Our target is a DUF6166 domain-containing protein from the Bacillus cereus group.

Target sequence: MIAVKLSRTKDGDAVVEGVEHKMKYHSPSGFEFGYGGSGPADLAYNILLKYVKNMDIISTKYQQFKWDVIAAIPETGGVITVETIRDWVKVNIPEVDVDTLTWG

Starting minibinder sequence: MKKKRYRASIQNYETGERFIKEYASYEKALKDFTNKNVITLVDLETGEVYFIGDLYTKEEYERILNR

The two are predicted to dock like this:
Amino acid sequence: MIAVKLSRTKDGDAVVEGVEHKMKYHSPSGFEFGYGGSGPADLAYNILLKYVKNMDIISTKYQQFKWDVIAAIPETGGVITVETIRDWVKVNIPEVDVDTLTWG
Amino acid sequence: MKKKRYRASIQNYETGERFIKEYASYEKALKDFTNKNVITLVDLETGEVYFIGDLYTKEEYERILNR
Repeated sequence: MIAVKLSRTKDGDAVVEGVEHKMKYHSPSGFEFGYGGSGPADLAYNILLKYVKNMDIISTKYQQFKWDVIAAIPETGGVITVETIRDWVKVNIPEVDVDTLTWG
Repeated sequence: MKKKRYRASIQNYETGERFIKEYASYEKALKDFTNKNVITLVDLETGEVYFIGDLYTKEEYERILNR
């Protein structure tokens, strides 16, 4: 199941579908991917916020999610599945029981 | 030369060093699963990103890629 789709316009601008930019801690101008910057940090935060919904936990983990997942995406784009996010949370946020969360 | 199909983000367990490696086939990528910490794997043809980390055994990885 696709959770987030990442692409770019002709001009190279990031297009991110499947997650809202609710929390704008690092980059008020938008999401980015494929590297470890401020746009990617906000993307990582907001992806985790959609599913984990505990800002205290997310605040300690989103930078790791940025480096593990967001920075690995090719500059041309990619797809992040719900399964990838759930598996990452299961391994890296063991204090959360992934079976109690909503993944649909 | 064969086009690369997969891209891995890898962390060396001993040094902590992170680097990118690309492969023409899943069989070549499987060799690194036994020797290195593969964090993510991207199928460059479909754009799908897989989290691998310490989660997947060799058999699970083969199941993911056996399409």

Every structure here is computed, and every change in binding reflects how a structure prediction model rates the interface, with nothing measured.

## Candidate 1: Asn12 and Tyr26

We begin with two edits to the binder: aspartate in place of Asn12, on the first strand, and leucine in place of Tyr26, on the first helix. Neither original residue has a steady contact with the target.

The pair is predicted to boost binding, so it becomes our baseline, the design we build on and compare against. The new residues also stay off the interface. Elsewhere, binder Arg67 gains a hydrogen bond to target Thr84 and a salt bridge with target Asp87, while binder Leu55 and Tyr56 lose contacts with target Val91 and Asp87, respectively. The effect may be indirect, and we cannot credit either edit alone.

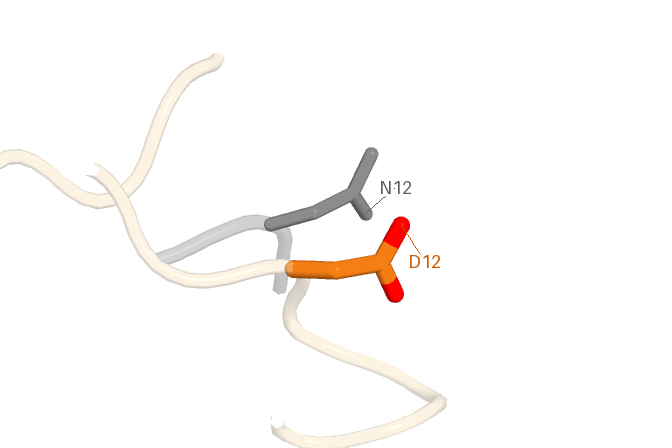
Aspartate in place of Asn12, with the old side chain gray and the new one orange; target residues, blue in these close-ups, are too distant to appear here. The close-ups each come from a single predicted structure, whose polar contacts are dashed; some don't hold up in repeat predictions, and the text doesn't count them.

## Candidate 2: Arg7

Now take phenylalanine in place of Arg7, on the binder's first strand. The arginine just grazes Pro74, in a loop of the target.

Computed binding goes down sharply, and the baseline stays. The binder can no longer be placed with confidence, so we have no new contacts to read. Aromatic rings often pack well against proline, but this spot may need arginine's reach or its hydrogen-bonding tip.

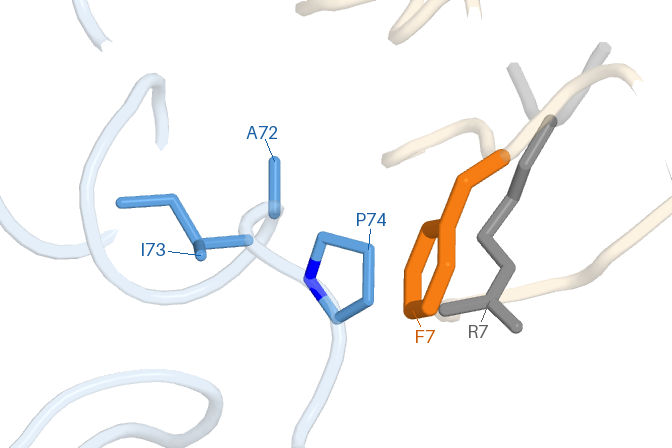
Phenylalanine in place of Arg7, with target Ala72, Ile73 and Pro74.

## Candidate 3: Glu48

We move to the binder's fourth strand, which pairs backbone to backbone with a target strand. The edit is isoleucine in place of Glu48, a residue that rests against target Thr81.

This is predicted to boost binding, and we carry it forward. Ile48 lightly touches target Val79 and Thr81. Binder Leu55 now lies against target Asp87, Lys90 and Val91, while binder Arg67 gives up its hydrogen bond and salt bridge. Isoleucine branches close to the backbone and favors strands, so it may steady the pairing while giving the target's valine a nonpolar neighbor.

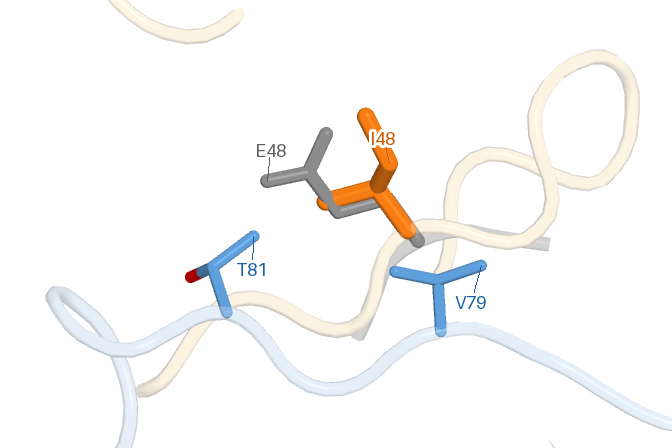
Isoleucine in place of Glu48, with target Val79 and Thr81.

## Candidate 4: Ile48

Stay at that position and consider tryptophan in place of Ile48, which has only light contact with target Val79 and Thr81.

Down goes computed binding, by a wide margin, so we keep isoleucine. The tryptophan does lean on target Thr81, and binder Val49 gains packing against target Val79. Notice that added contact need not mean a better interface. The bulky ring may strain the way the two strands meet.

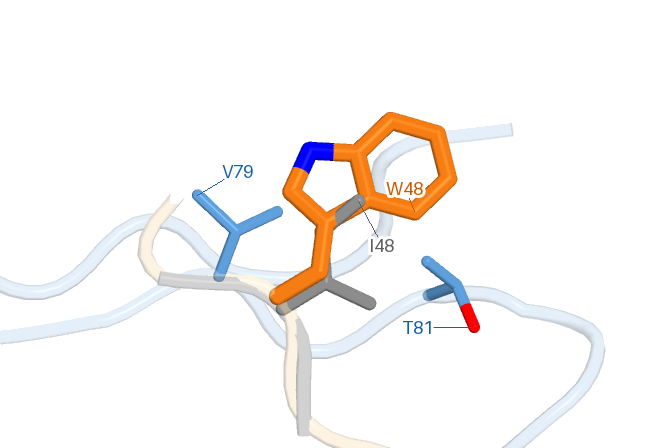
Tryptophan in place of Ile48, with target Val79 and Thr81.

## Candidate 5: Phe33

Next comes glutamate in place of Phe33, a binder loop residue with no lasting target contact.

Computed binding goes up, and Glu33 joins the baseline. It has no steady partner on the target either. Binder Arg67 recovers its salt bridge with target Asp87, and binder Leu55 lets go of target Asp87, Lys90 and Val91. A charged residue may suit this loop better than an oily ring, but the contacts do not settle the reason.

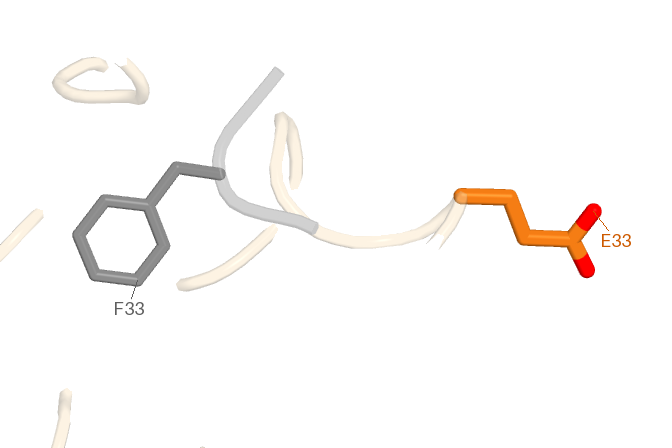
Glutamate in place of Phe33, with the old binder laid onto the new pose and no target residue near enough to draw.

## Candidate 6: Arg67

At the binder's very end, we have histidine in place of Arg67. The arginine lies against Glu83 and forms a salt bridge with Asp87, both on a target helix.

The edit is predicted to diminish binding greatly, and we leave it behind. His67 holds no steady target contact. Binder Thr40 also shifts from target Ala72 to Val69, and binder Val42 picks up that alanine. Histidine is shorter and mostly uncharged at neutral pH, so it probably cannot engage this acidic patch.

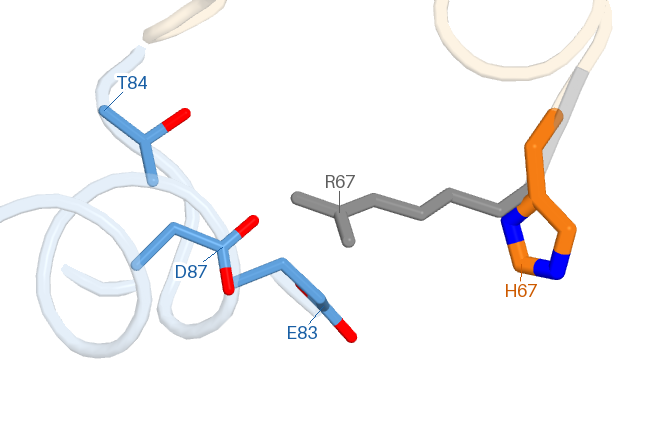
Histidine in place of binder Arg67, with target Glu83, Thr84 and Asp87.

## Candidate 7: Arg7

Back on the binder's first strand, the edit is histidine in place of Arg7, which in this baseline sits against target Pro74.

Computed binding goes a long way down, so arginine remains. His7 has no stable contact with the target. Binder Val42 and Val49 gain contacts with target Ala72 and Ile73, respectively, but binder Thr40 loses that alanine and binder Arg67 loses its salt bridge. With two different rings faring badly here, a long, flexible, positive side chain looks important.

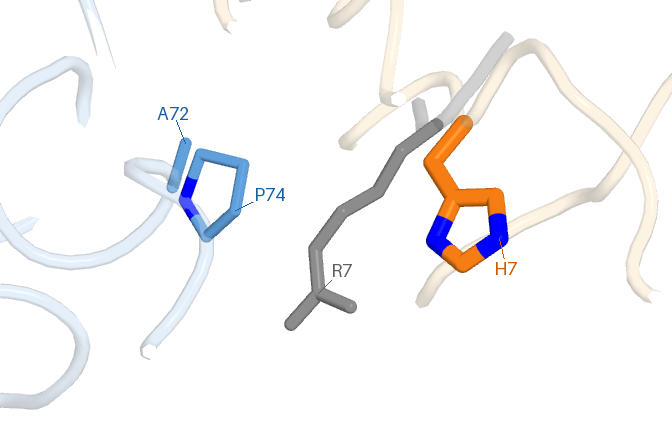
Histidine in place of Arg7, with target Ala72 and Pro74.

## Candidate 8: Arg18

What about tryptophan in place of Arg18? This arginine, on the binder's second strand, rests on target Trp67 and makes a salt bridge with target Asp68.

The swap is predicted to diminish binding and is not kept. Trp18 presses against both target residues, but it cannot form the salt bridge. Its broad ring probably preserves useful packing without making up for the missing charge.

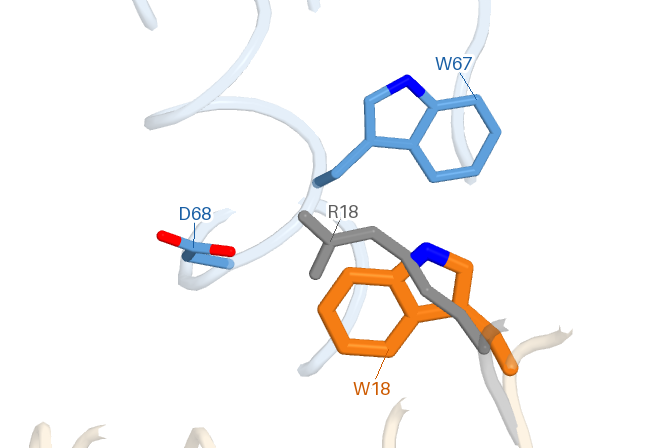
Tryptophan in place of Arg18, with target Trp67 and Asp68.

## Candidate 9: Arg18 and Phe51

Here two binder edits arrive together: histidine in place of Arg18 and tryptophan in place of Phe51. Arg18 engages target Trp67 and Asp68, while Phe51, on the fourth strand, nestles against Asp87, Trp88 and Val91 of a target helix.

Computed binding goes down steeply, and neither edit survives. His18 still meets target Trp67 but lacks the salt bridge, and Trp51 keeps the phenylalanine's partners. The lost charge is a plausible cause, as is crowding by the larger ring, and we cannot separate them.

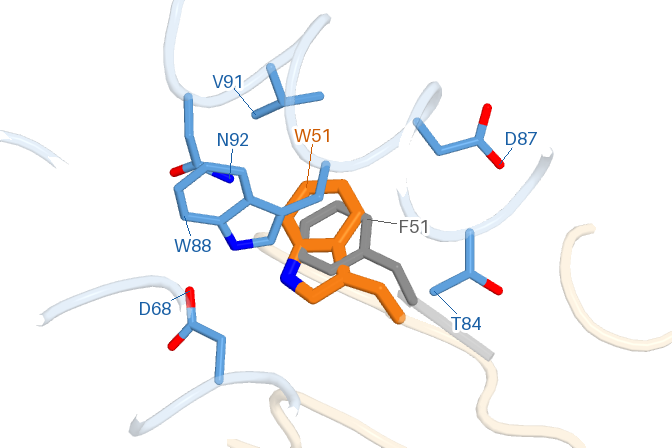
Tryptophan in place of Phe51, with target residues including Asp87, Trp88 and Val91.

## Candidate 10: Ile48

Tryptophan in place of Ile48 comes up again, now in a binder carrying Glu33. The isoleucine still brushes target Val79 and Thr81.

Once more it is predicted to diminish binding severely, and the baseline holds. This time no reliable arrangement of the complex emerges. Seeing the penalty in two backgrounds strengthens the inference that tryptophan is too bulky for this strand position.

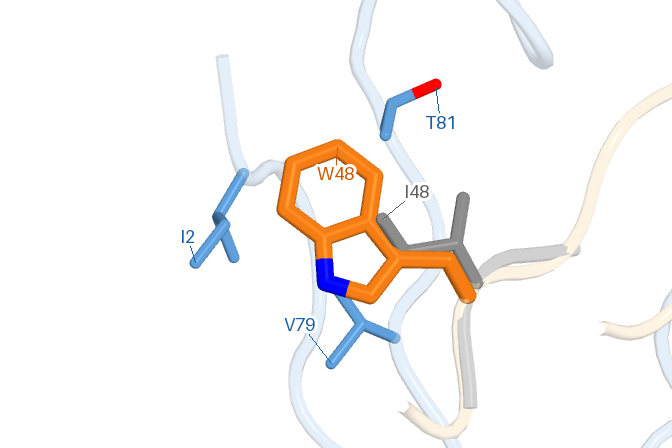
Tryptophan in place of Ile48, with target Ile2, Val79 and Thr81.

## Candidate 11: Ile48 and Phe51

Both edits here fall on the binder's fourth strand: aspartate in place of Ile48 and leucine in place of Phe51. The isoleucine skims target Val79 and Thr81, and the phenylalanine contacts target Asp87, Trp88 and Val91.

Together they send computed binding far down, so we drop them. The binder's placement is too uncertain to assign contacts. Aspartate is a poor strand former, and leucine offers less surface than phenylalanine, so either or both could be responsible.

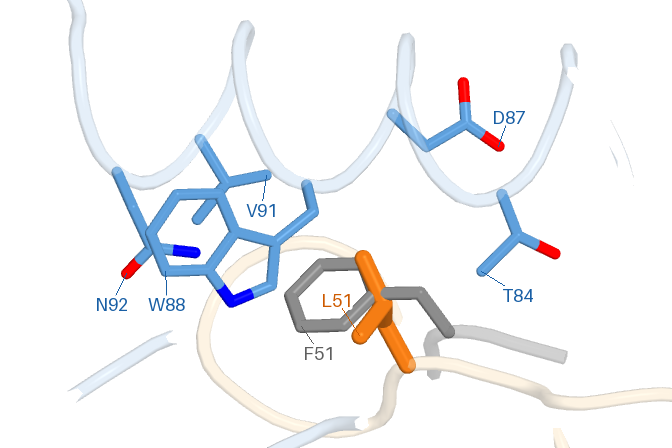
Leucine in place of Phe51, with target residues including Asp87, Trp88 and Val91.

## Candidate 12: Tyr23

Now we have phenylalanine in place of Tyr23, which removes a hydroxyl group on the binder's second strand. The tyrosine makes no regular contact with the target.

Up goes computed binding, and this is our new baseline. Phe23 also stays clear of the target, and the only contact change is that binder Thr40 stops packing against target Ala72. That does not explain the gain, which may come from within the binder's own fold.

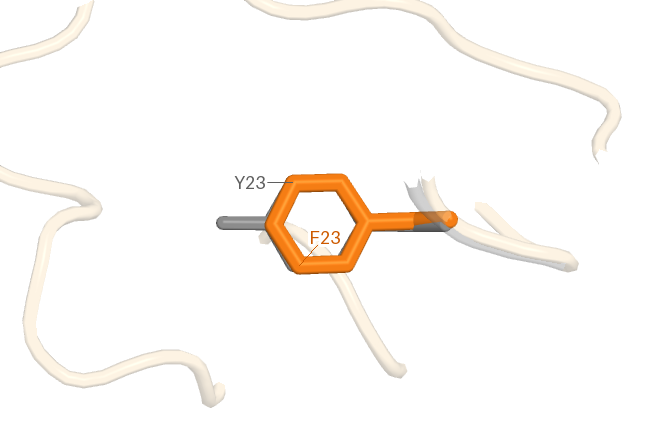
Phenylalanine in place of Tyr23, with no target residue close enough to show.

## Candidate 13: Ser9

Consider leucine in place of Ser9. The serine sits on the binder's first strand, against target Ala72.

This is predicted to diminish binding substantially, so serine stays. Leu9 reaches target Asp68 as well as Ala72, and binder Thr40 regains its contact with that alanine. Perhaps the space is too tight for leucine, or a greasy group is unwelcome beside the aspartate that binder Arg18 pairs with.

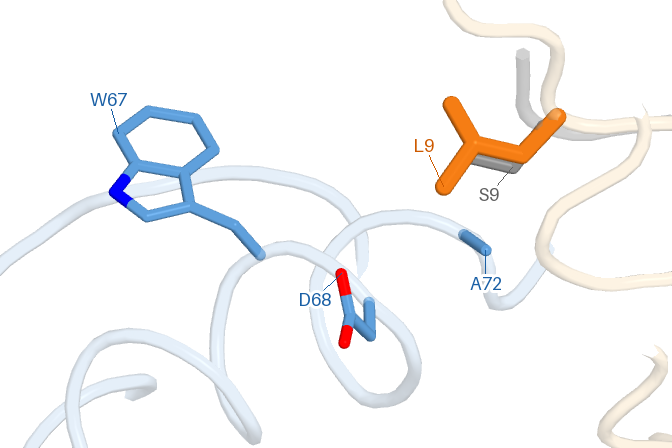
Leucine in place of Ser9, with target Trp67, Asp68 and Ala72.

## Candidate 14: Ala29

On the binder's first helix, the edit is leucine in place of Ala29, which has no consistent contact with the target.

Computed binding is essentially unchanged, and we stay with the baseline. Leu29 finds no target partner, although binder Thr40 again settles against target Ala72. The position seems to tolerate extra bulk, and that threonine contact appears to be a poor guide to the outcome.

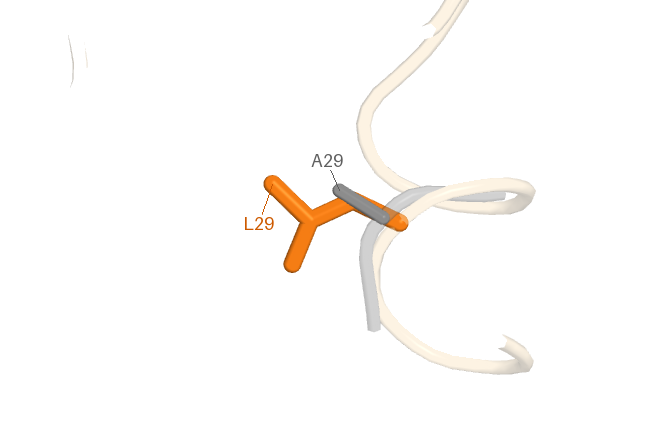
Leucine in place of Ala29, with no target residue within drawing range.

## Candidate 15: Arg18

Next is lysine in place of Arg18, the binder residue that lies on target Trp67 and pairs with target Asp68.

Computed binding goes down heavily, and we retain arginine. Lysine keeps the positive charge, yet it makes no salt bridge and hardly reaches the target's tryptophan. So charge alone seems insufficient. Arginine's flat, charged tip probably serves both partners at once, and the broad packing of tryptophan may explain its milder penalty at this position.

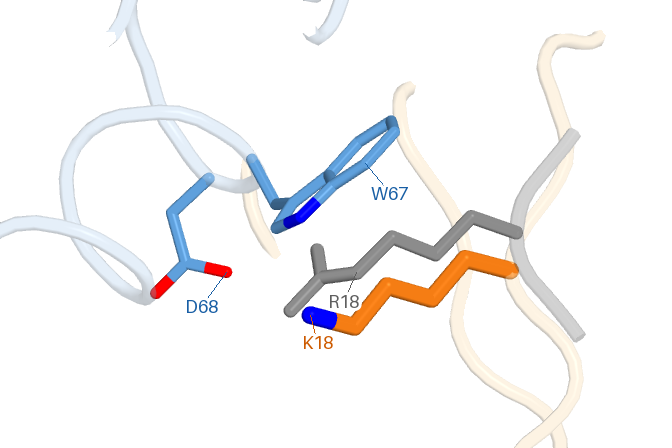
Lysine in place of Arg18, with target Trp67 and Asp68.

## Candidate 16: Ile64

Turn to the binder's second helix, with tyrosine in place of Ile64. The isoleucine makes a glancing contact with target Asp87.

The edit is predicted to diminish binding markedly and is set aside. Tyr64 only skims target Thr84 and Asp87, while binder Leu44 gains contact with target Pro74. These contacts offer no clear cause, though the ring might disturb the helix leading toward binder Arg67.

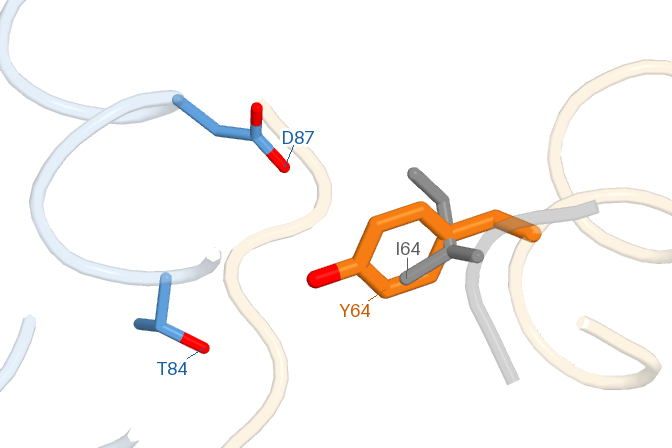
Tyrosine in place of Ile64, with target Thr84 and Asp87.

## Candidate 17: Val49

Now take asparagine in place of Val49, on the binder's fourth strand. The valine's backbone forms hydrogen bonds to the backbone of target Val79 and to target Thr84.

We see computed binding go far down, so valine stays. Asn49 keeps both bonds. Binder Ser9 even gains a hydrogen bond to the backbone of target Trp67, and binder Ile20 and Leu44 reach target Ala72 and Pro74, respectively. The cost probably lies in the side chain, since asparagine favors strands less and is harder to shield from water.

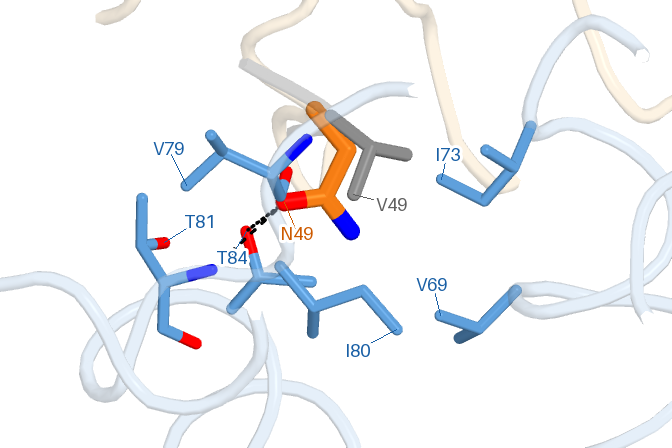
Asparagine in place of Val49, with target residues including Ile73, Val79, Ile80 and Thr84.

## Candidate 18: Tyr50

One step along the binder's strand, we have valine in place of Tyr50, which only just reaches target Thr84.

Valine is predicted to diminish binding strongly, and the baseline stands. It keeps the same faint contact, and binder Leu44 gains one with target Pro74, so the interface leaves the loss unexplained. The tyrosine may instead be supporting the binder's own structure.

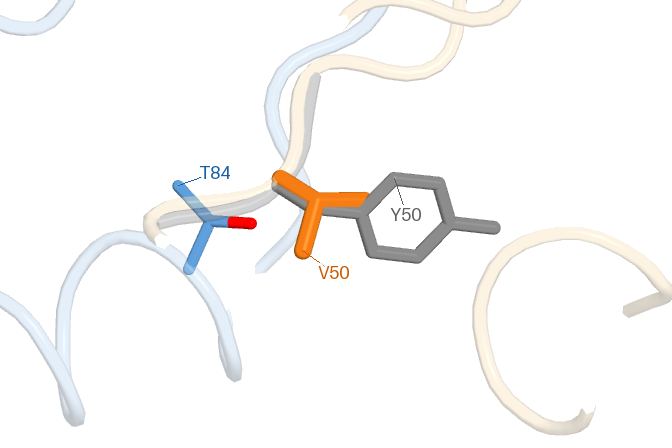
Valine in place of Tyr50, with target Thr84.

## Candidate 19: Val49

Here the edit is tryptophan in place of Val49, the binder residue whose backbone bonds to target Val79 and Thr84.

Computed binding goes down drastically, and the edit is not adopted. There is no dependable model of the complex to inspect, but such a large ring may obstruct the strand pairing. Taken with asparagine, this suggests that the position needs a side chain both compact and nonpolar.

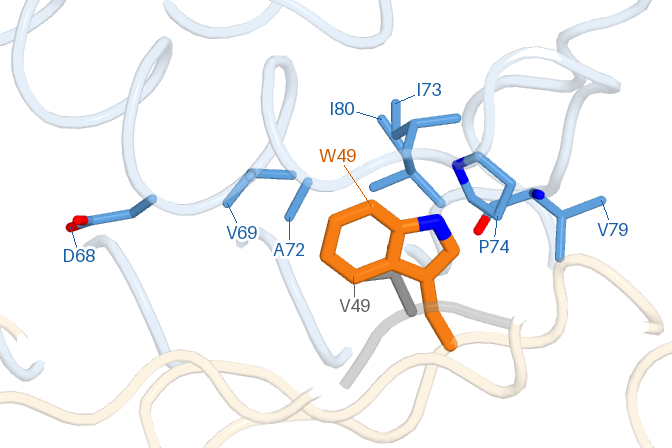
Tryptophan in place of Val49, with target residues including Val69, Ile73, Val79 and Ile80.

## What the predictions favor

The best design overall is candidate 12, whose predicted binding is far above that of the start. It carries Asp12, Phe23, Leu26, Glu33 and Ile48, and its interface is modelled with confidence.

Final sequence: MKKKRYRASIQDYETGERFIKEFASLEKALKDETNKNVITLVDLETGIVYFIGDLYTKEEYERILNR

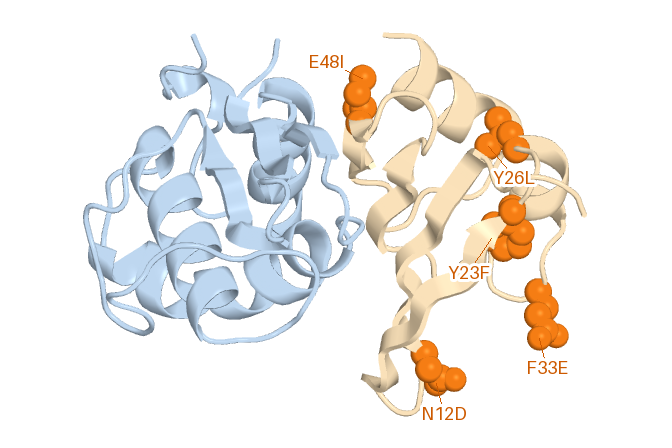
The whole final complex, with the target pale blue, the binder pale orange and the side chains that differ from the start as orange spheres.

So what does this target want? The predictions favor a binder strand paired with the target's own, with the backbones of binder Gly47 and Val49 bonded to target Val79, and that of Val49 also to target Thr84. Compact, nonpolar, strand-forming side chains do best at binder positions 48 and 49. Binder Phe51 covers target Asp87, Trp88 and Val91, although it is never edited alone, so its preference is less certain.

Around that strand, the predictions favor three binder arginines. Arg7 lies against target Pro74 and hydrogen-bonds to the backbone of target Ala72, Arg18 spans target Trp67 and Asp68, and Arg67 pairs with target Asp87. Small Ser9 on the binder suits the space by target Ala72, while binder Ile39, Thr40 and Val42 fill out the contact along target Asp68, Val69 and Pro74.

The predictions argue against replacing those arginines, even with lysine at binder position 18. They also disfavor tryptophan at 48 or 49, asparagine at 49, extra bulk at 9 or 64, and trimming Tyr50 to valine. And since four of the five retained edits make no steady target contact, they favor keeping the main interface residues while refining the fold that presents them.